Designing a minibinder against a bacterial ABM domain-containing protein

An arginine on one of the target's helices marks this site, offering both a positive charge and a long aliphatic stem to pack against. The target is a bacterial ABM domain-containing protein, and the binder is a 79-residue helical miniprotein. All structures and binding effects here are computed, and none has been tested experimentally.

Target sequence: MSVRVTLNCQVKPDQFQTLLPFLEDNLPNVRGFKGNMQVKVLFDEKNNEMFLDEEWLTLESHQAYLNFIEQNGILEELGSFLLAPPTIKYFDKVEI

Starting binder: SEIEALEAFIEALNIYRETGDSSGLREMAEIFREIDRDTALRIEGLLKLIEGGAPEPQILNLIDALEVYARVKIERLRQ

Here is the predicted structure of the unmutated complex.
Amino acid sequence: MSVRVTLNCQVKPDQFQTLLPFLEDNLPNVRGFKGNMQVKVLFDEKNNEMFLDEEWLTLESHQAYLNFIEQNGILEELGSFLLAPPTIKYFDKVEI
Amino acid sequence: SEIEALEAFIEALNIYRETGDSSGLREMAEIFREIDRDTALRIEGLLKLIEGGAPEPQILNLIDALEVYARVKIERLRQ
């Protein structure tokens, strides 16, 4: 049973175009981390909000990924584009 | 079929692990660009590490992650 992970990110004014190269350089790290099954990037221009929509095999695999990017400075660098830390939520799929 | 392509991808991963020959992986990247862009991007990421001379432990870890990814996709398609 996989888990859906969402990150809601309020991007600093006029920073999304500067953030894009960072995402392009770092999305391969997400895709190459054991347990990642999906990552999509969405952007709401009106609200300057980026939404990362991810699927991971387990909560633990995503937690391991977070620790990895915390230790190597990627999480701090992502935070430099944002007004506040990302809001991270975990969801289980509902079968309907 | 996509299952057959994923099985060929797993075989290409194993051939690289055993011999260092990445030609099968390059072929799989081309095939998956037509089938499933997400899978193609993951294969291309692996090829970038290989061609850039990344340390072998890093490459092998990525190979392991992608084998898990491919096997899970096969299981879902068989449901």

Initially, Leu41 and Arg42 on binder helix 3 lie against target Arg31, with Arg42 also hydrogen bonding to the backbone there and to target Asn36. Along binder helix 4, Leu62 meets target Gly32, Ala65 meets Lys34, Tyr69 meets Met37, Val72 meets Met37 and Leu57, and Arg76 pairs with Glu55. Each round makes substitutions in the reference, meaning the best binder so far, and is compared with it.

1. V72A is predicted to be neutral. On helix 4, alanine still touches target Met37 and Leu57, so valine's extra methyl groups seem to add little at this hydrophobic patch. The starting binder remains the reference.

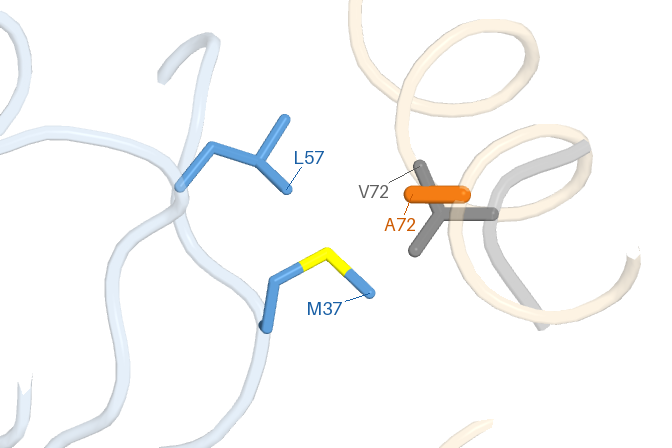
V72A beside target Met37 and Leu57, with the old side chain in gray, the new one in orange and target residues in blue. Each close-up shows one of several predicted models, with close polar atoms joined by dashes; only those that persist from model to model count as bonds in the text.

2. With R76A, predicted affinity falls sharply. Arginine reaches from helix 4 to form a salt bridge with Glu55 on a target strand, whereas alanine makes no lasting contact. Losing that charge pair is the likely cost, and Arg76 stays.

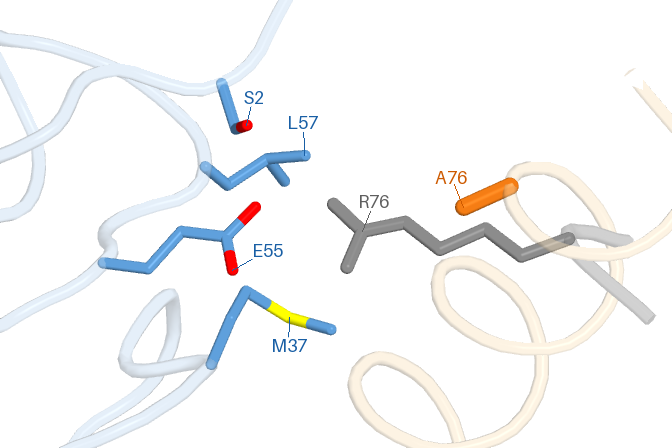
R76A with target Ser2, Met37, Glu55 and Leu57.

3. V72F/R76Y is predicted to destabilize the complex severely. The variant has no reliable placement on the target, so its contacts cannot be read. Tyrosine cannot supply the charge that pairs with target Glu55, though the bulkier phenylalanine may also contribute. Neither is kept.

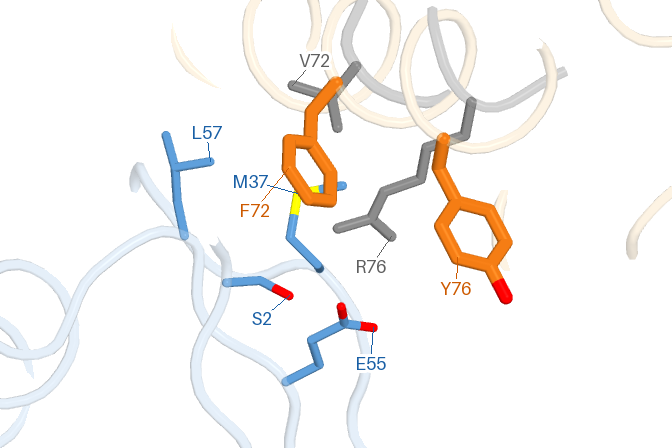
V72F/R76Y with target Ser2, Met37, Glu55 and Leu57.

4. D21S/G45H is predicted to strengthen binding. Glycine on helix 3 made no lasting contact, but histidine rests against target Pro28 and hydrogen bonds to its backbone. Binder position 21, in a loop, stays clear of the target with either residue. His45 is the plausible source of the gain, although it is not tested alone. Both enter the reference.

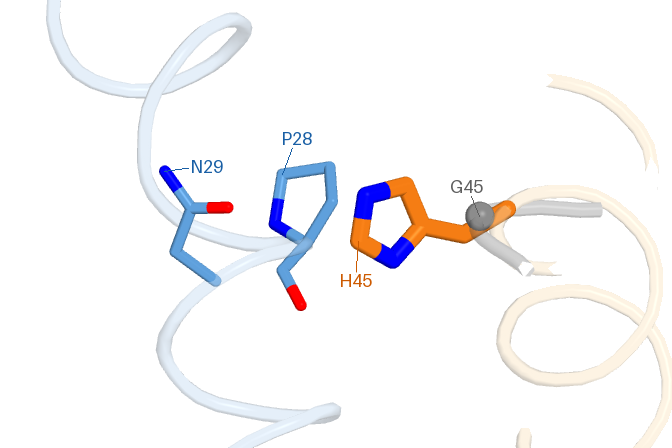
G45H beside target Pro28 and Asn29.

5. R76E is predicted to be strongly deleterious. The salt bridge to target Glu55 disappears, and glutamate only grazes target Met1. The binder also shifts, and its Arg42 loses a hydrogen bond that the reference makes to the target's Met37 backbone. Replacing attraction with like-charge repulsion could explain the movement. The reference is unchanged.

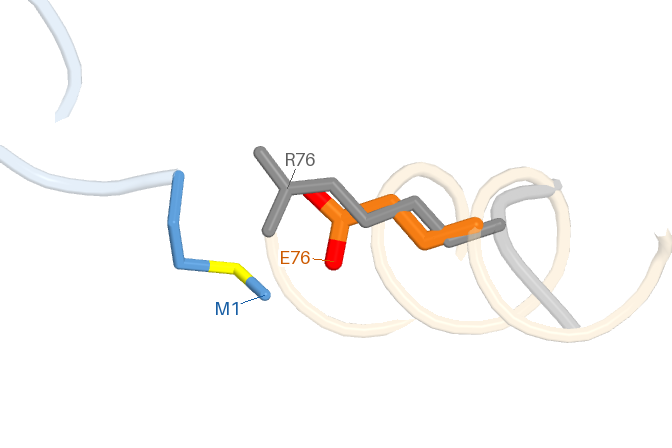
R76E near target Met1, with the old binder superposed on the new pose.

6. Predicted affinity falls steeply with L41H/V72I. Histidine only brushes target Arg31, as leucine does in this reference, and isoleucine keeps valine's contacts with target Met37 and Leu57. Binder Arg42 loses its bond to the Met37 backbone, but the local contacts do little to explain so large a drop. Both are discarded.

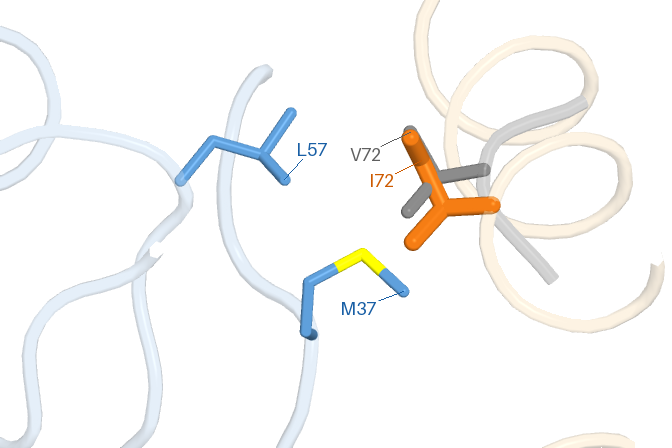
V72I against target Met37 and Leu57.

7. R42G/V72A is predicted to weaken binding greatly. No dependable pose emerges. In the reference, binder Arg42 hydrogen bonds to the backbone of target Arg31, Asn36 and Met37, despite lying near Arg31's like charge. Glycine offers no side chain for this and tends to loosen helices. Since V72A alone was neutral in round 1, R42G is the likelier cause. The pair is dropped.

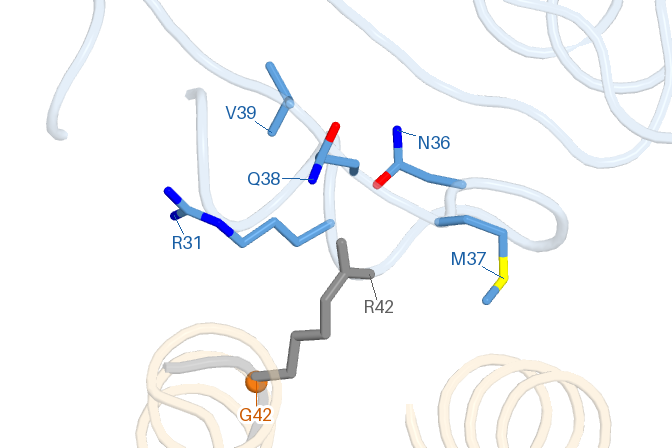
R42G with target Arg31, Asn36 and Met37, the variant superposed on the earlier design's pose.

8. L62V is predicted to boost binding. Valine on helix 4 sits against target Gly32, as leucine did, and binder Ala65 gains contact with target Phe33. Glycine leaves the target's backbone exposed, and a shorter hydrophobic side chain may let the helix settle closer to it. Val62 joins the reference.

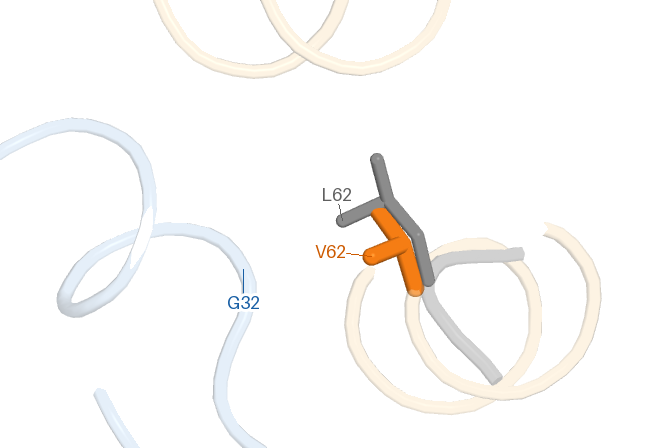
L62V against target Gly32.

9. R42T is predicted to diminish binding drastically. The model cannot settle on a binding arrangement. Threonine can hydrogen bond, but it is probably too short to reach the target backbone at Arg31, Asn36 and Met37. This single substitution shows how much the modeled complex depends on Arg42, which is retained.

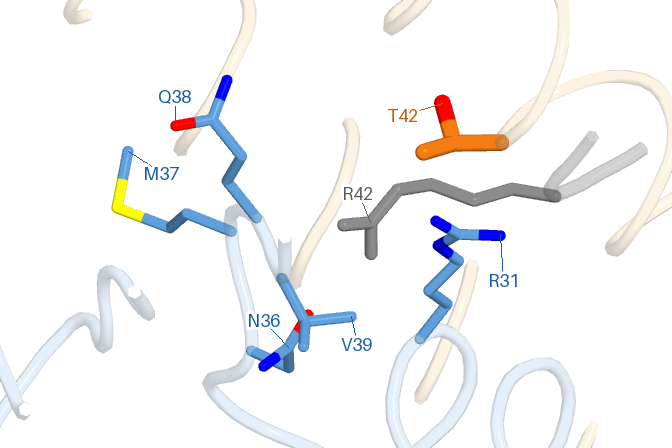
R42T with target Arg31, Asn36 and Met37.

10. For R42H/R76Q, predicted affinity falls a long way. The binder adopts a different pose, with His42 hydrogen bonding to target Ser2 and lying against Met37 and Glu55, while Gln76 scarcely reaches Met1. These contacts apparently cannot replace the arginines' backbone bonds and salt bridge. The reference stands.

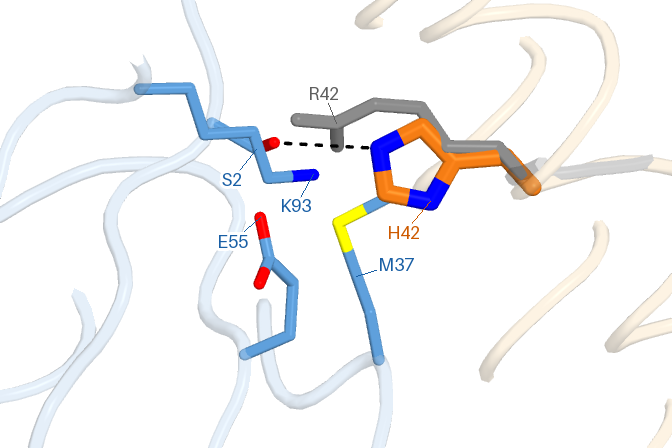
R42H with target Ser2, Met37, Glu55 and Lys93, the old binder superposed on the new pose.

11. L66W is predicted to be highly deleterious. Leucine on helix 4 only skims target Arg31, whereas tryptophan presses against Arg31 and Gly32. Meanwhile, binder Asp38 loses its salt bridge to Arg31, Leu41 loses its packing there, and His45 loses its bond to the target's Pro28 backbone. The large ring seems to crowd out helix 3's interactions, and Leu66 stays.

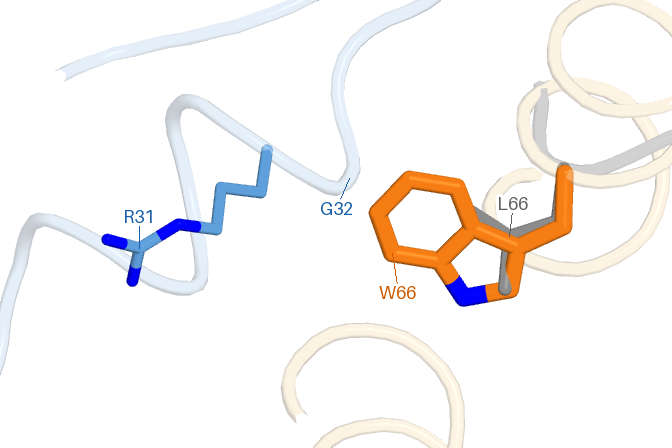
L66W against target Arg31 and Gly32.

12. R42Q/L66A is predicted to destabilize the complex substantially. No trustworthy pose is found. Glutamine is shorter than arginine and has fewer hydrogen bond donors for the target backbone, while alanine shrinks a side chain at the edge of target Arg31. Round 9 makes position 42 the main suspect, but the effects are not separated. Neither carries forward.

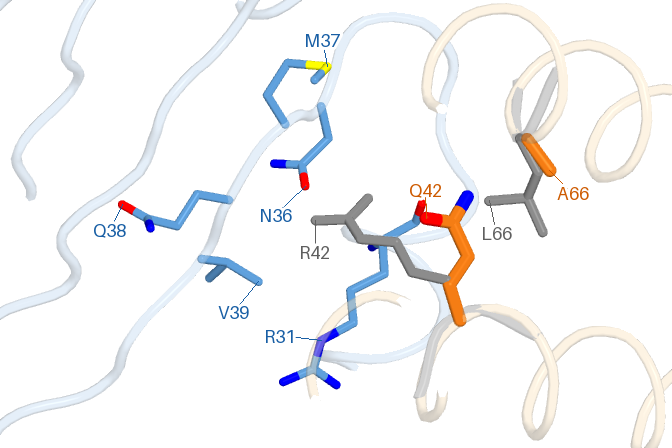
R42Q/L66A with target Arg31, Asn36 and Met37, the variant superposed on the earlier design's pose.

13. Predicted affinity falls heavily with D38S/R76D. The salt bridges from binder Asp38 to target Arg31 and from Arg76 to target Glu55 both vanish, and neither new residue holds a contact. Binder Val62 also leaves target Gly32. The result fits a need for complementary charges, without revealing Asp38's own share. Both are rejected.

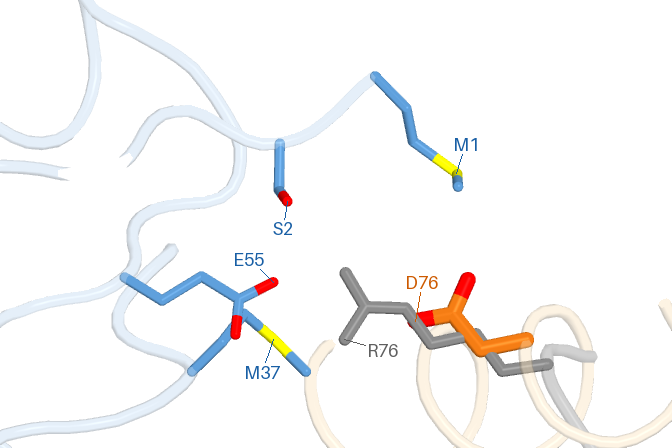
R76D with target Met1, Ser2, Met37 and Glu55.

14. N61R/Y69I is predicted to weaken binding dramatically. The variant's position on the target is too uncertain to assign contacts. On helix 4, Asn61 had only grazed target Gly32, while Tyr69 lay against Met37. Losing an aromatic face beside methionine could matter, as could adding a long cation near a positively charged stretch of the target. The reference is retained.

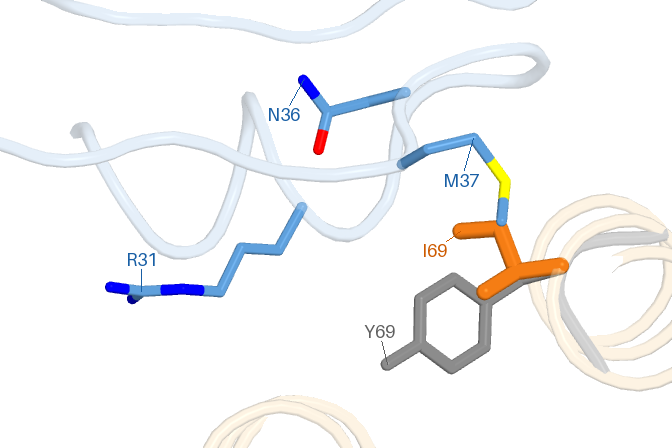
Y69I with target Arg31, Asn36 and Met37, the variant superposed on the earlier design's pose.

15. R42G/R76Y is predicted to diminish binding severely. Again, there is no credible pose. The pair removes both the side chain that bonds to the target backbone and the charge that meets Glu55, consistent with the single substitutions in rounds 2, 5 and 9. Both arginines stay.

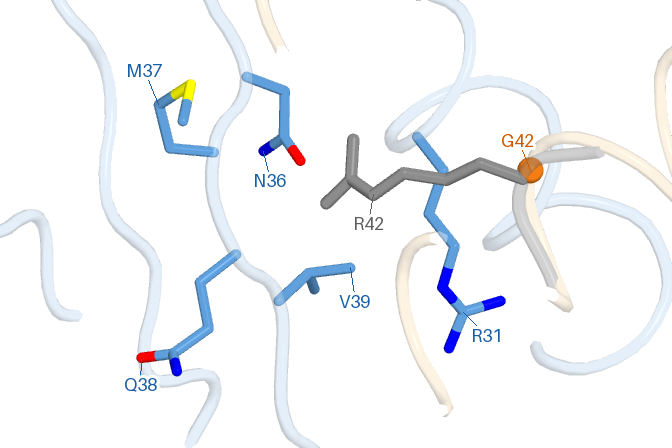
R42G with target Arg31, Asn36 and Met37, the variant superposed on the earlier design's pose.

16. D38R/L41M is predicted to be very deleterious. The modeled binder finds no definite seat. Both original residues engage target Arg31, Asp38 by charge and Leu41 by packing. Methionine remains hydrophobic, so the charge reversal seems the likelier problem, though it is not isolated. Neither is adopted.

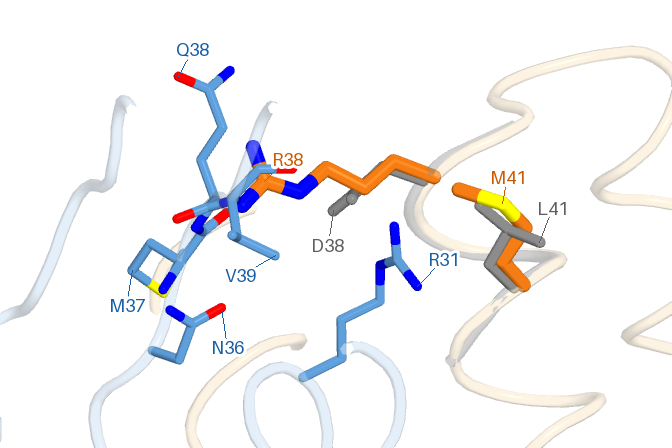
D38R/L41M with target Arg31, Asn36 and Met37, the variant superposed on the earlier design's pose.

17. With A65Q/V72F, predicted affinity falls. Glutamine keeps alanine's packing on target Phe33 and Lys34, adds Gly32, and hydrogen bonds to the backbone of Arg31, Phe33, Gly35 and Asn36. Phenylalanine extends valine's contacts to target Ser2 and Glu55. However, binder Arg42 loses its bond to the Met37 backbone, suggesting that the added bulk disturbs the existing fit. The reference keeps Ala65 and Val72.

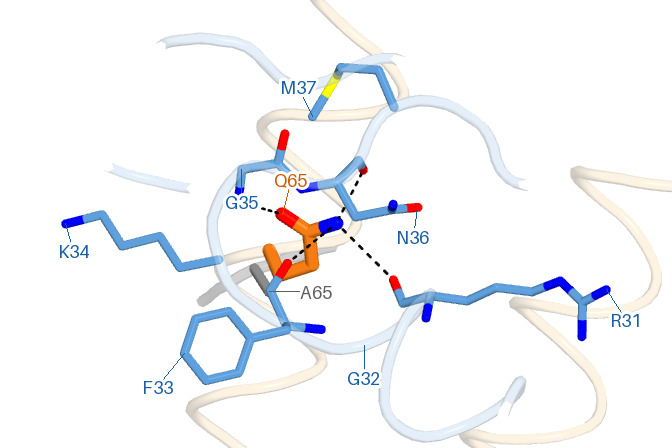
A65Q along the target segment from Arg31 to Met37.

18. Y69L/V72I is predicted to destabilize the complex considerably. Leucine still touches target Met37, and isoleucine still touches Met37 and Leu57. Yet binder Leu41 loses its packing on target Arg31, and Arg42 its bond to the Met37 backbone. Side-chain shape on helix 4 may affect how helix 3 sits, though either substitution could be responsible. Both are set aside.

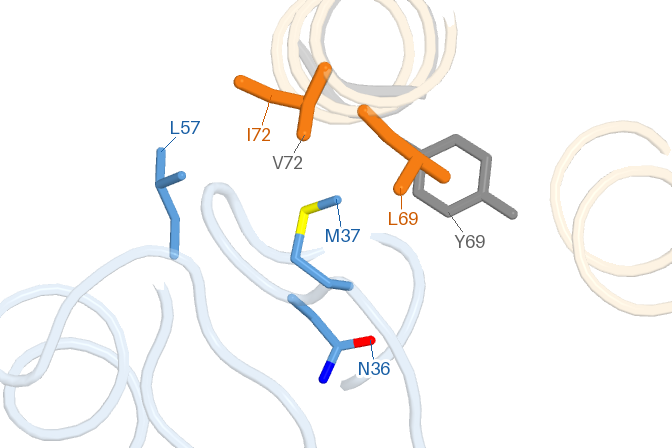
Y69L/V72I with target Asn36, Met37 and Leu57.

The best design is the round 8 reference, carrying D21S/G45H/L62V. Its interface is modeled with confidence, and it is predicted to bind much more strongly than the starting binder.

Final binder: SEIEALEAFIEALNIYRETGSSSGLREMAEIFREIDRDTALRIEHLLKLIEGGAPEPQILNVIDALEVYARVKIERLRQ

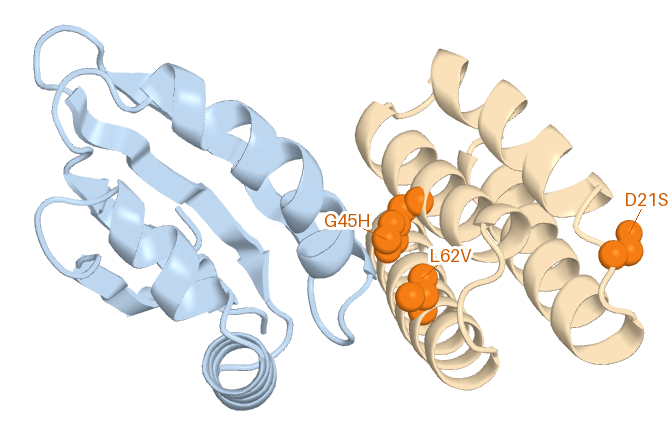
The final complex, with the target in pale blue, the binder in pale orange and side chains that differ from the start as orange spheres.

Against this target, the predictions most clearly favor two binder arginines: Arg42, to hydrogen bond with the target backbone at Arg31, Asn36 and Met37, and Arg76, to pair with Glu55. They also favor a compact hydrophobic valine at binder position 62, over target Gly32.

Support for the other positions comes from combined substitutions and is less direct. It points to acidic Asp38 and hydrophobic Leu41 beside target Arg31, His45 at Pro28, small Ala65 against Phe33 and Lys34, and aromatic Tyr69 on Met37. Binder position 72, facing Met37 and Leu57, accepts valine or alanine.

The predictions argue against replacing either arginine, removing the charge opposite target Arg31, or putting a bulky ring at binder position 66. Enlarging positions 65 and 72 together is also disfavored, since added contacts can come at the expense of existing ones.